# Designing a nanobody against a HicB-like antitoxin

The target is a HicB-like antitoxin domain-containing protein from Chloroflexota: MGSVVAKRELVQRFEVVFEPDEDGGFHVYVPVLKGCHSWGATRAEARNQIREAIELWLETAREQGIPIPDRETVEVSSA

The starting nanobody, numbered sequentially along its chain, is: QVQLVESGGGVVQTGDSLMLSCTVSGHISRYIAMGWFRQTPRKQREFVAAIEKYDGDTIYGNSVKGRFTVSRDNAKNMVYLRMNSLKPEDTAVYFCAVFTNVFIGLAPPSTLAYWGQGTQVTVSS

Predicted complex (target, then binder):
Amino acid sequence: MGSVVAKRELVQRFEVVFEPDEDGGFHVYVPVLKGCHSWGATRAEARNQIREAIELWLETAREQGIPIPDRETVEVSSA
Amino acid sequence: QVQLVESGGGVVQTGDSLMLSCTVSGHISRYIAMGWFRQTPRKQREFVAAIEKYDGDTIYGNSVKGRFTVSRDNAKNMVYLRMNSLKPEDTAVYFCAVFTNVFIGLAPPSTLAYWGQGTQVTVSS
Repeated sequence: MGSVVAKRELVQRFEVVFEPDEDGGFHVYVPVLKGCHSWGATRAEARNQIREAIELWLETAREQGIPIPDRETVEVSSA
Repeated sequence: QVQLVESGGGVVQTGDSLMLSCTVSGHISRYIAMGWFRQTPRKQREFVAAIEKYDGDTIYGNSVKGRFTVSRDNAKNMVYLRMNSLKPEDTAVYFCAVFTNVFIGLAPPSTLAYWGQGTQVTVSS
């Protein structure tokens, strides 16, 4: 039988916010995941750090039975 | 070298209020969150409260929400925990923690933070 197509193959996307840190580098946080934050000296480093923070957050939430927010992207027209 | 020193613990009665302080000494070149955890004998550390540097947002554990308030004083390099309506189940050693690179508000691994030595809070019935 072929590979099990389970949730391990599901790619989830989370919007993250990059902000210049006043002490240098970038703060990054995930609005829908309360208390999911990272920092990196460069934008690329900060992206890698927030990816790892998201993975840890999701693993911890699953272990504790905490529901992960269900989200969709909605396009709107701006004036 | 970074040192965190908690103070303000003690013995109080059910319904009392108490304020804990944490003095952060040494140079922390950056941090992303500061907070409080607590531990009783034979249990893992429980997340109590944290305040995030960027927005100043506060996060609370479910067992203390509505009763405890975390805050900080940037000028004095201190973080505080005001504990109201104390219950016997709040009896624990309270630890201050500082997170520098990664913080999650779900009982984060202890290796992600600098820790203080703890201060005992005992709530008598």

All structures and binding outcomes here are computed predictions, and none has been measured experimentally.

1. What does R30P+Y54S+F103E+I104L do to the starting design, our first template? The binder's Arg30 rests on target Trp39, and Tyr54 meets Glu19 and His27. In CDR3, Phe103 touches Gly35 and hydrogen-bonds to the His37 backbone, while Ile104 contacts Cys36, Leu56 and Trp57. The design underperforms in silico and cannot be docked reliably. Placing glutamate near a largely nonpolar patch may be costly, but no single replacement can be blamed.

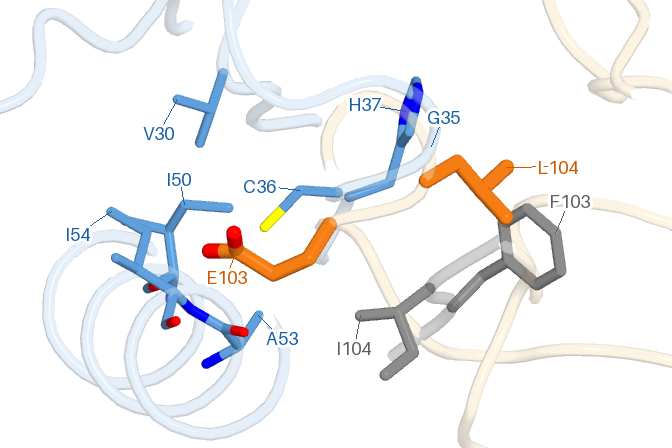
I104L+F103E is overlaid on the template's pose near target Gly35, Cys36, His37 and Ala53, with old side chains gray, new ones orange and target residues blue. These views use one predicted model apiece and draw its polar contacts as dashes; the discussion ignores those that don't recur across predictions.

2. How does Y54K fare, replacing the CDR2 tyrosine that hydrogen-bonds to target Glu19 and lies against His27? Predicted affinity is about unchanged, and the template stays. Lysine could in principle pair with the glutamate, but its placement is too uncertain to tell.

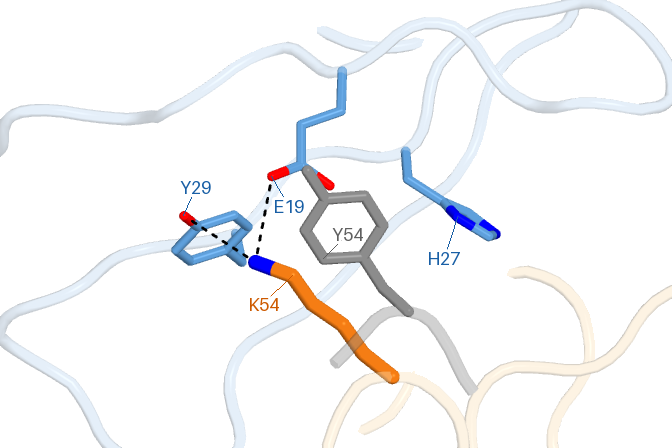
Y54K is shown beside target Glu19, His27 and Tyr29.

3. What about I32D+V102A+G105L+L106I? The binder's Ile32 covers target His37 and Ser38, Val102 touches Ala53, Gly105 makes a backbone hydrogen bond with Gly35, and Leu106 sits on Trp57, Thr60 and Ala61. The combination is computed to be unfavorable, and no dependable binding mode emerges. Adding a charge at 32 and trimming Val102 could both weaken nonpolar packing, though their effects cannot be separated.

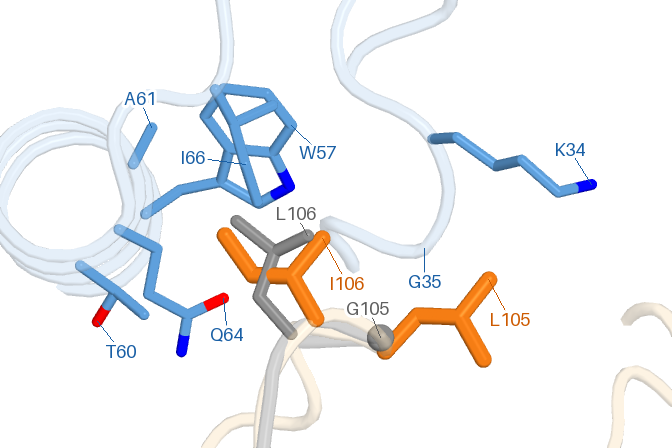
L106I+G105L is shown with target Lys34, Gly35, Trp57, Thr60 and Ala61.

4. What happens with R30G+E52I+I104V+G105I? In the template, Arg30 leans on target Trp39, Glu52 hydrogen-bonds to His37, Ile104 meets Cys36, Leu56 and Trp57, and Gly105 bonds to the Gly35 backbone. This set is predicted to stabilize the complex and becomes the template. Gly30 only grazes Trp39, which binder Ile32 now reaches. Ile52 lies against His37, Val104 fits against Ala53, Leu56 and Trp57, and Ile105 adds packing on Gly35 while keeping the backbone bond. Binder Ala107 also takes over from Pro109 at target Leu56. Better nonpolar fit is a plausible reason, but the credit belongs to the group.

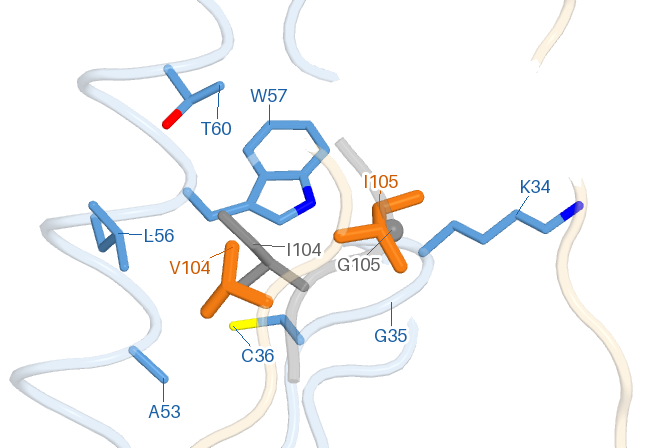
I104V+G105I is shown with target Gly35, Cys36, Ala53, Leu56 and Trp57.

5. How does N101R affect a CDR3 position whose asparagine pairs with target Trp39 through the backbone? It is expected to reduce affinity. Arginine keeps that hydrogen bond, lies against Trp39 and forms a salt bridge with target Glu45, so the contacts do not explain the loss. Immobilizing and desolvating a long charged side chain may cost more than it returns.

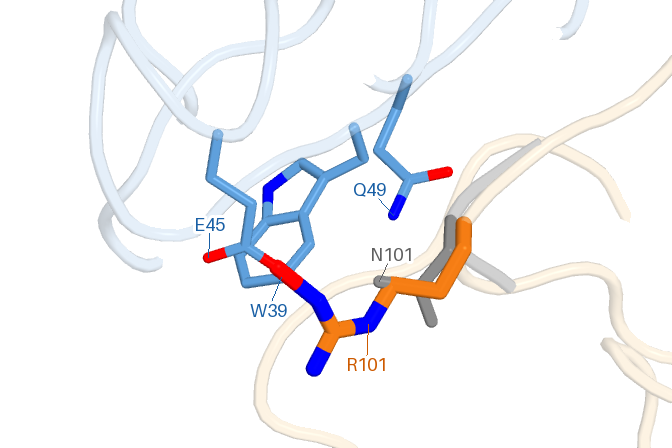
N101R is shown with target Trp39, Glu45 and Gln49.

6. What follows from I32Q, where the binder's isoleucine spans target His37, Ser38 and Trp39? The replacement is predicted to destabilize the complex. Glutamine gains a hydrogen bond to His27 and still touches Ser38 and Trp39, but leaves His37. The new polar bond apparently does not make up for the lost nonpolar cover on this strand.

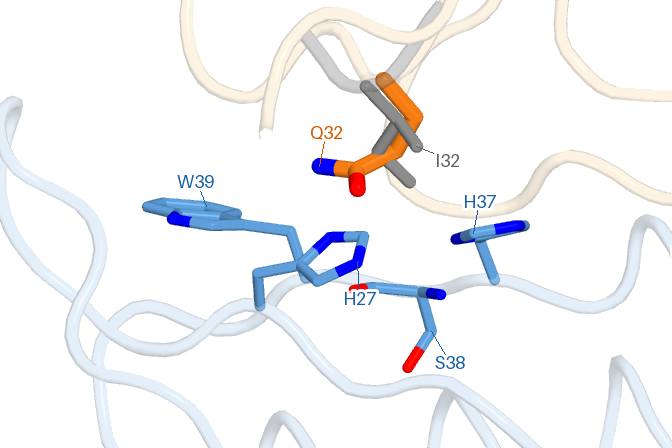
I32Q is shown with target His27, His37, Ser38 and Trp39.

7. Does Y31I matter, given that this CDR1 tyrosine has no lasting contact with the target? The design outperforms the template in silico and replaces it. Ile31 only brushes target Asp21, too little to account for the gain. An effect on the loop's shape is possible.

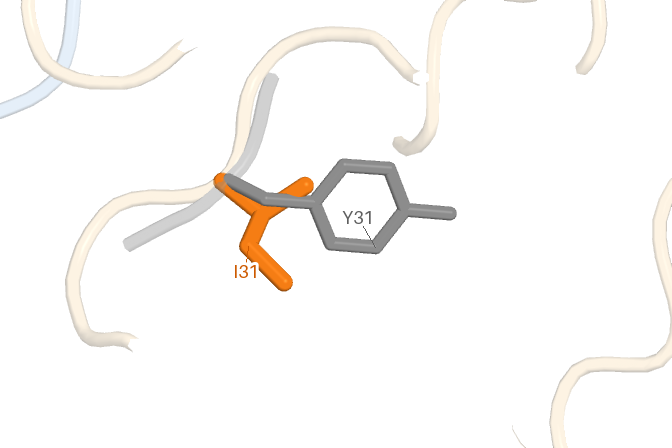
Y31I is shown with no target residue close enough to draw.

8. How does I32F compare with the isoleucine lying over target His37, Ser38 and Trp39? It is computed to be strongly unfavorable, and the binder loses any well-defined placement. The ring may be too bulky here. Taken with the glutamine result, this suggests that both shape and nonpolar character matter at 32.

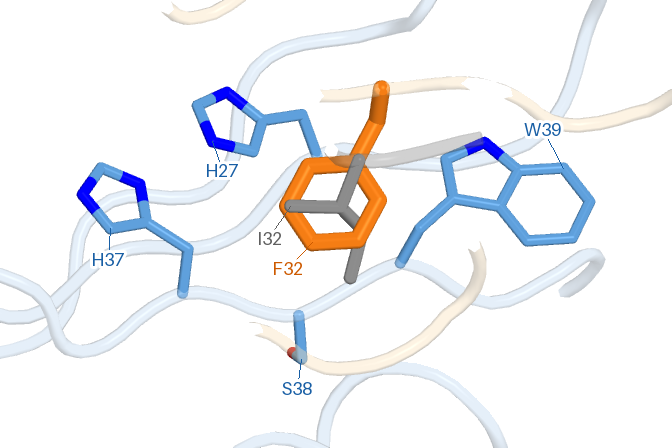
I32F is shown with target His27, His37, Ser38 and Trp39.

9. What does L106P do? The binder's leucine contacts target Trp57, Thr60, Ala61 and Ile66, and its backbone hydrogen-bonds to Gln64. Affinity is expected to fall. Proline touches Trp57, Thr60, Gln64 and Ile66, but loses Ala61 and the hydrogen bond. Neighboring Ile105 gains a backbone bond to Trp57 while giving up its packing on Gly35. The short, rigid ring probably covers the helix less well and shifts the loop.

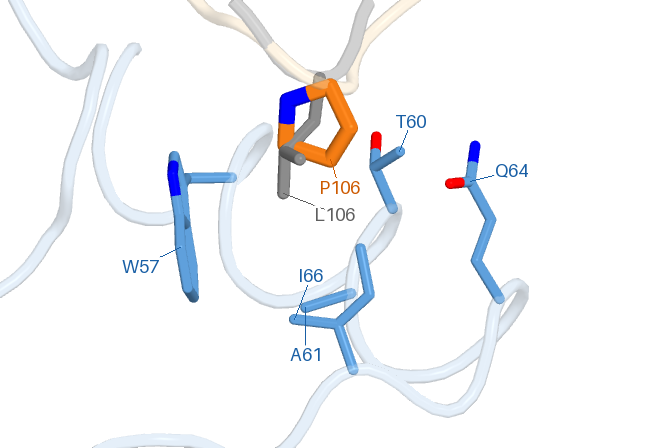
L106P is shown with target Trp57, Thr60, Ala61, Gln64 and Ile66.

10. What happens when N101G removes the side chain from the binder residue paired with target Trp39? The computed result is essentially neutral, and the template is kept. Glycine preserves the backbone hydrogen bond, suggesting that the asparagine side chain contributes little, even though arginine here carries a cost.

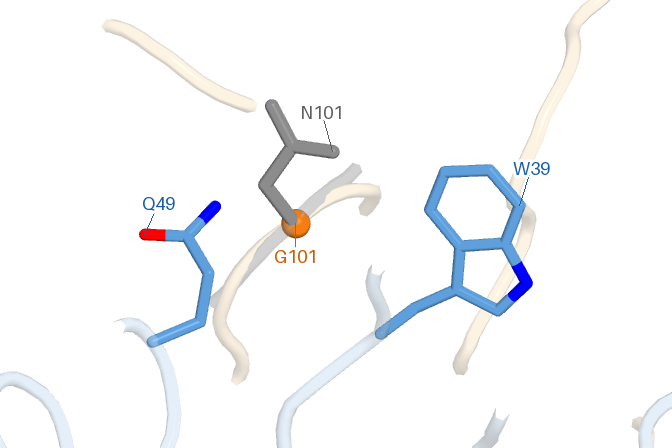
N101G is shown with target Trp39 and Gln49.

11. How does S29E+G30D+V104W+I105P fare? The binder's Ser29 and Gly30 skim target Trp39, Val104 sits against Ala53, Leu56 and Trp57, and Ile105 packs against and hydrogen-bonds to Gly35. The set is predicted to destabilize the complex severely, leaving no trustworthy pose. Tryptophan may crowd the helix, proline has no backbone NH to donate, and two new acids may repel target Asp21 and Asp23. Any of these could contribute.

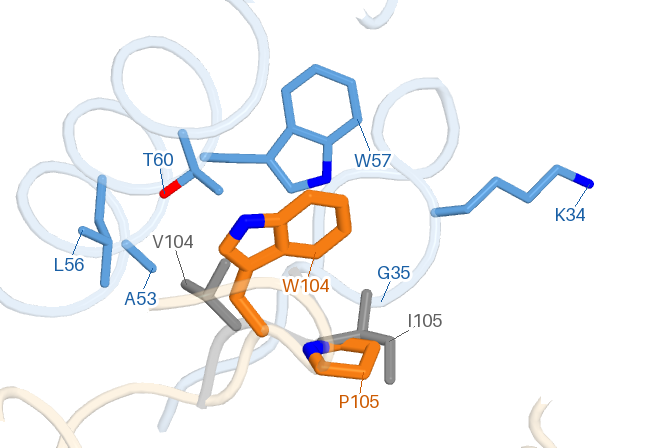
V104W+I105P is shown with target Gly35, Ala53, Leu56 and Trp57.

12. What comes of G30K, at a binder glycine that only just reaches target Trp39? This design underperforms in silico. Lysine settles on Trp39 and binder Ile59 meets target Lys34, but binder Lys53 loses its salt bridges to Asp21 and Asp23. The added contacts seem a poor exchange for those charge pairs.

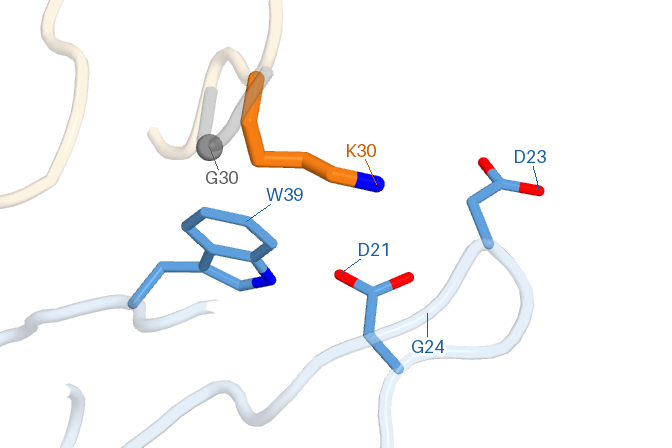
G30K is shown with target Asp21, Asp23 and Trp39.

13. What is the effect of V104D, where the binder's valine nestles against target Ala53, Leu56 and Trp57? It is expected to reduce affinity sharply, and the complex can no longer be modelled with confidence. Aspartate is close to valine in size, so the likely problem is burying a charge against a hydrophobic helix face.

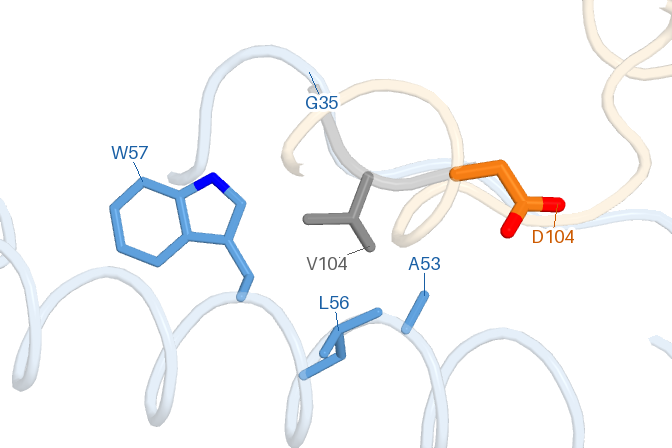
V104D is overlaid on the template's pose near target Gly35, Ala53, Leu56 and Trp57.

14. And P108L, at a CDR3 proline with no persistent target contact? The replacement is computed to be favorable and is carried into the template. Leucine makes no persistent contact either, so the interface offers no explanation. Removing proline's backbone constraint might help the loop settle.

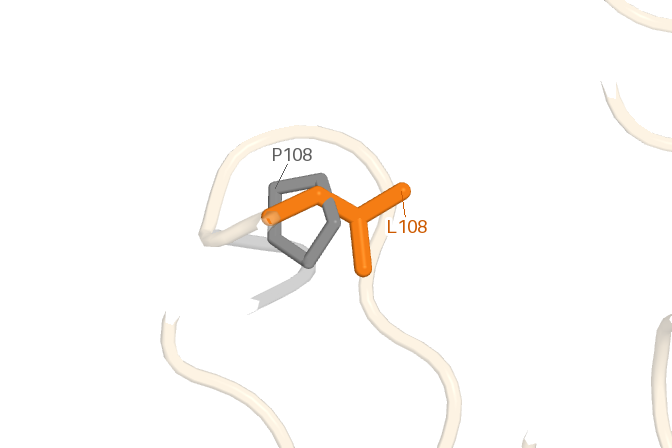
P108L is shown with no target residue near enough to draw.

15. Does S29A change anything, with the binder's serine now making no regular contact with the target? Predicted affinity stays about level, so the template stands. Alanine just grazes target Trp39, suggesting that the hydroxyl matters little at this edge.

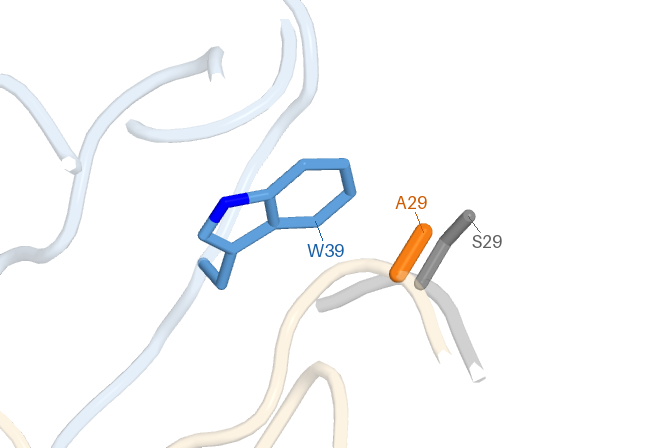
S29A is shown beside target Trp39.

16. How does L106P behave now that Leu108 is present, with the binder's Leu106 resting on target Trp57, Thr60, Ala61 and Ile66? It is again predicted to destabilize the complex. Proline keeps Trp57 and Thr60 and forms a backbone hydrogen bond to Gln64, but lets go of Ala61 and Ile66. Ala61 is lost in both templates, which suggests that leucine's reach matters.

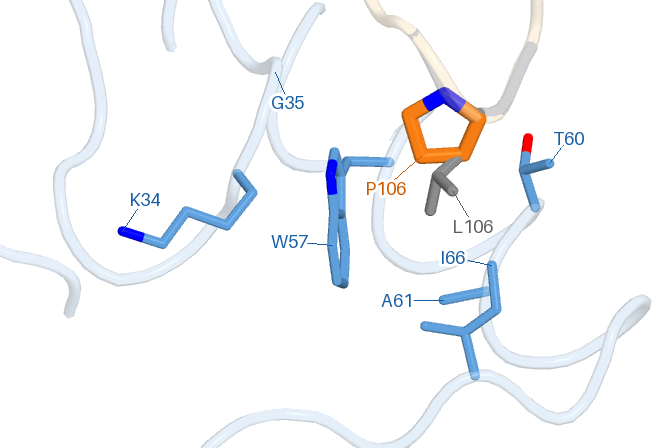
L106P is shown with target Trp57, Thr60, Ala61 and Ile66.

The best design is number 14, carrying R30G+Y31I+E52I+I104V+G105I+P108L. It far outperforms the starting nanobody in silico, although its predicted interface is only moderately certain.

Its sequence is: QVQLVESGGGVVQTGDSLMLSCTVSGHISGIIAMGWFRQTPRKQREFVAAIIKYDGDTIYGNSVKGRFTVSRDNAKNMVYLRMNSLKPEDTAVYFCAVFTNVFVILALPSTLAYWGQGTQVTVSS

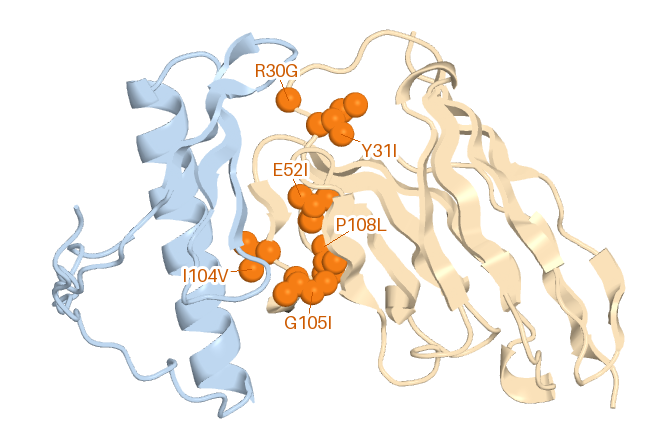
The final complex is shown with the target pale blue, the binder pale orange and the side chains that differ from the start as orange spheres.

The predictions favor a binder whose CDR3 pairs with the target's strand and lays nonpolar side chains on its helix. Binder positions 101, 103 and 105 make backbone hydrogen bonds with target Trp39, His37 and Gly35, and either asparagine or glycine serves at 101. The helix face formed by Ala53, Leu56, Trp57, Thr60 and Ala61 suits a compact hydrophobic residue such as valine at 104 and leucine at 106, supported by Val102 and Ala107.

Over the strand, the models prefer isoleucine at binder position 32, with Ile52 and Phe103 also covering target His37. At the acidic edge, binder Lys53 pairs with Asp21 and Asp23, while Tyr54 bonds to Glu19, though the tyrosine is not shown to be essential. Ile31 and Leu108 are favored despite little or no contact.

The predictions argue most strongly against aspartate at binder position 104 and phenylalanine at 32, and also against glutamine at 32, proline at 106, arginine at 101 and lysine at 30. An extra hydrogen bond or salt bridge is not enough by itself to improve predicted affinity for this target.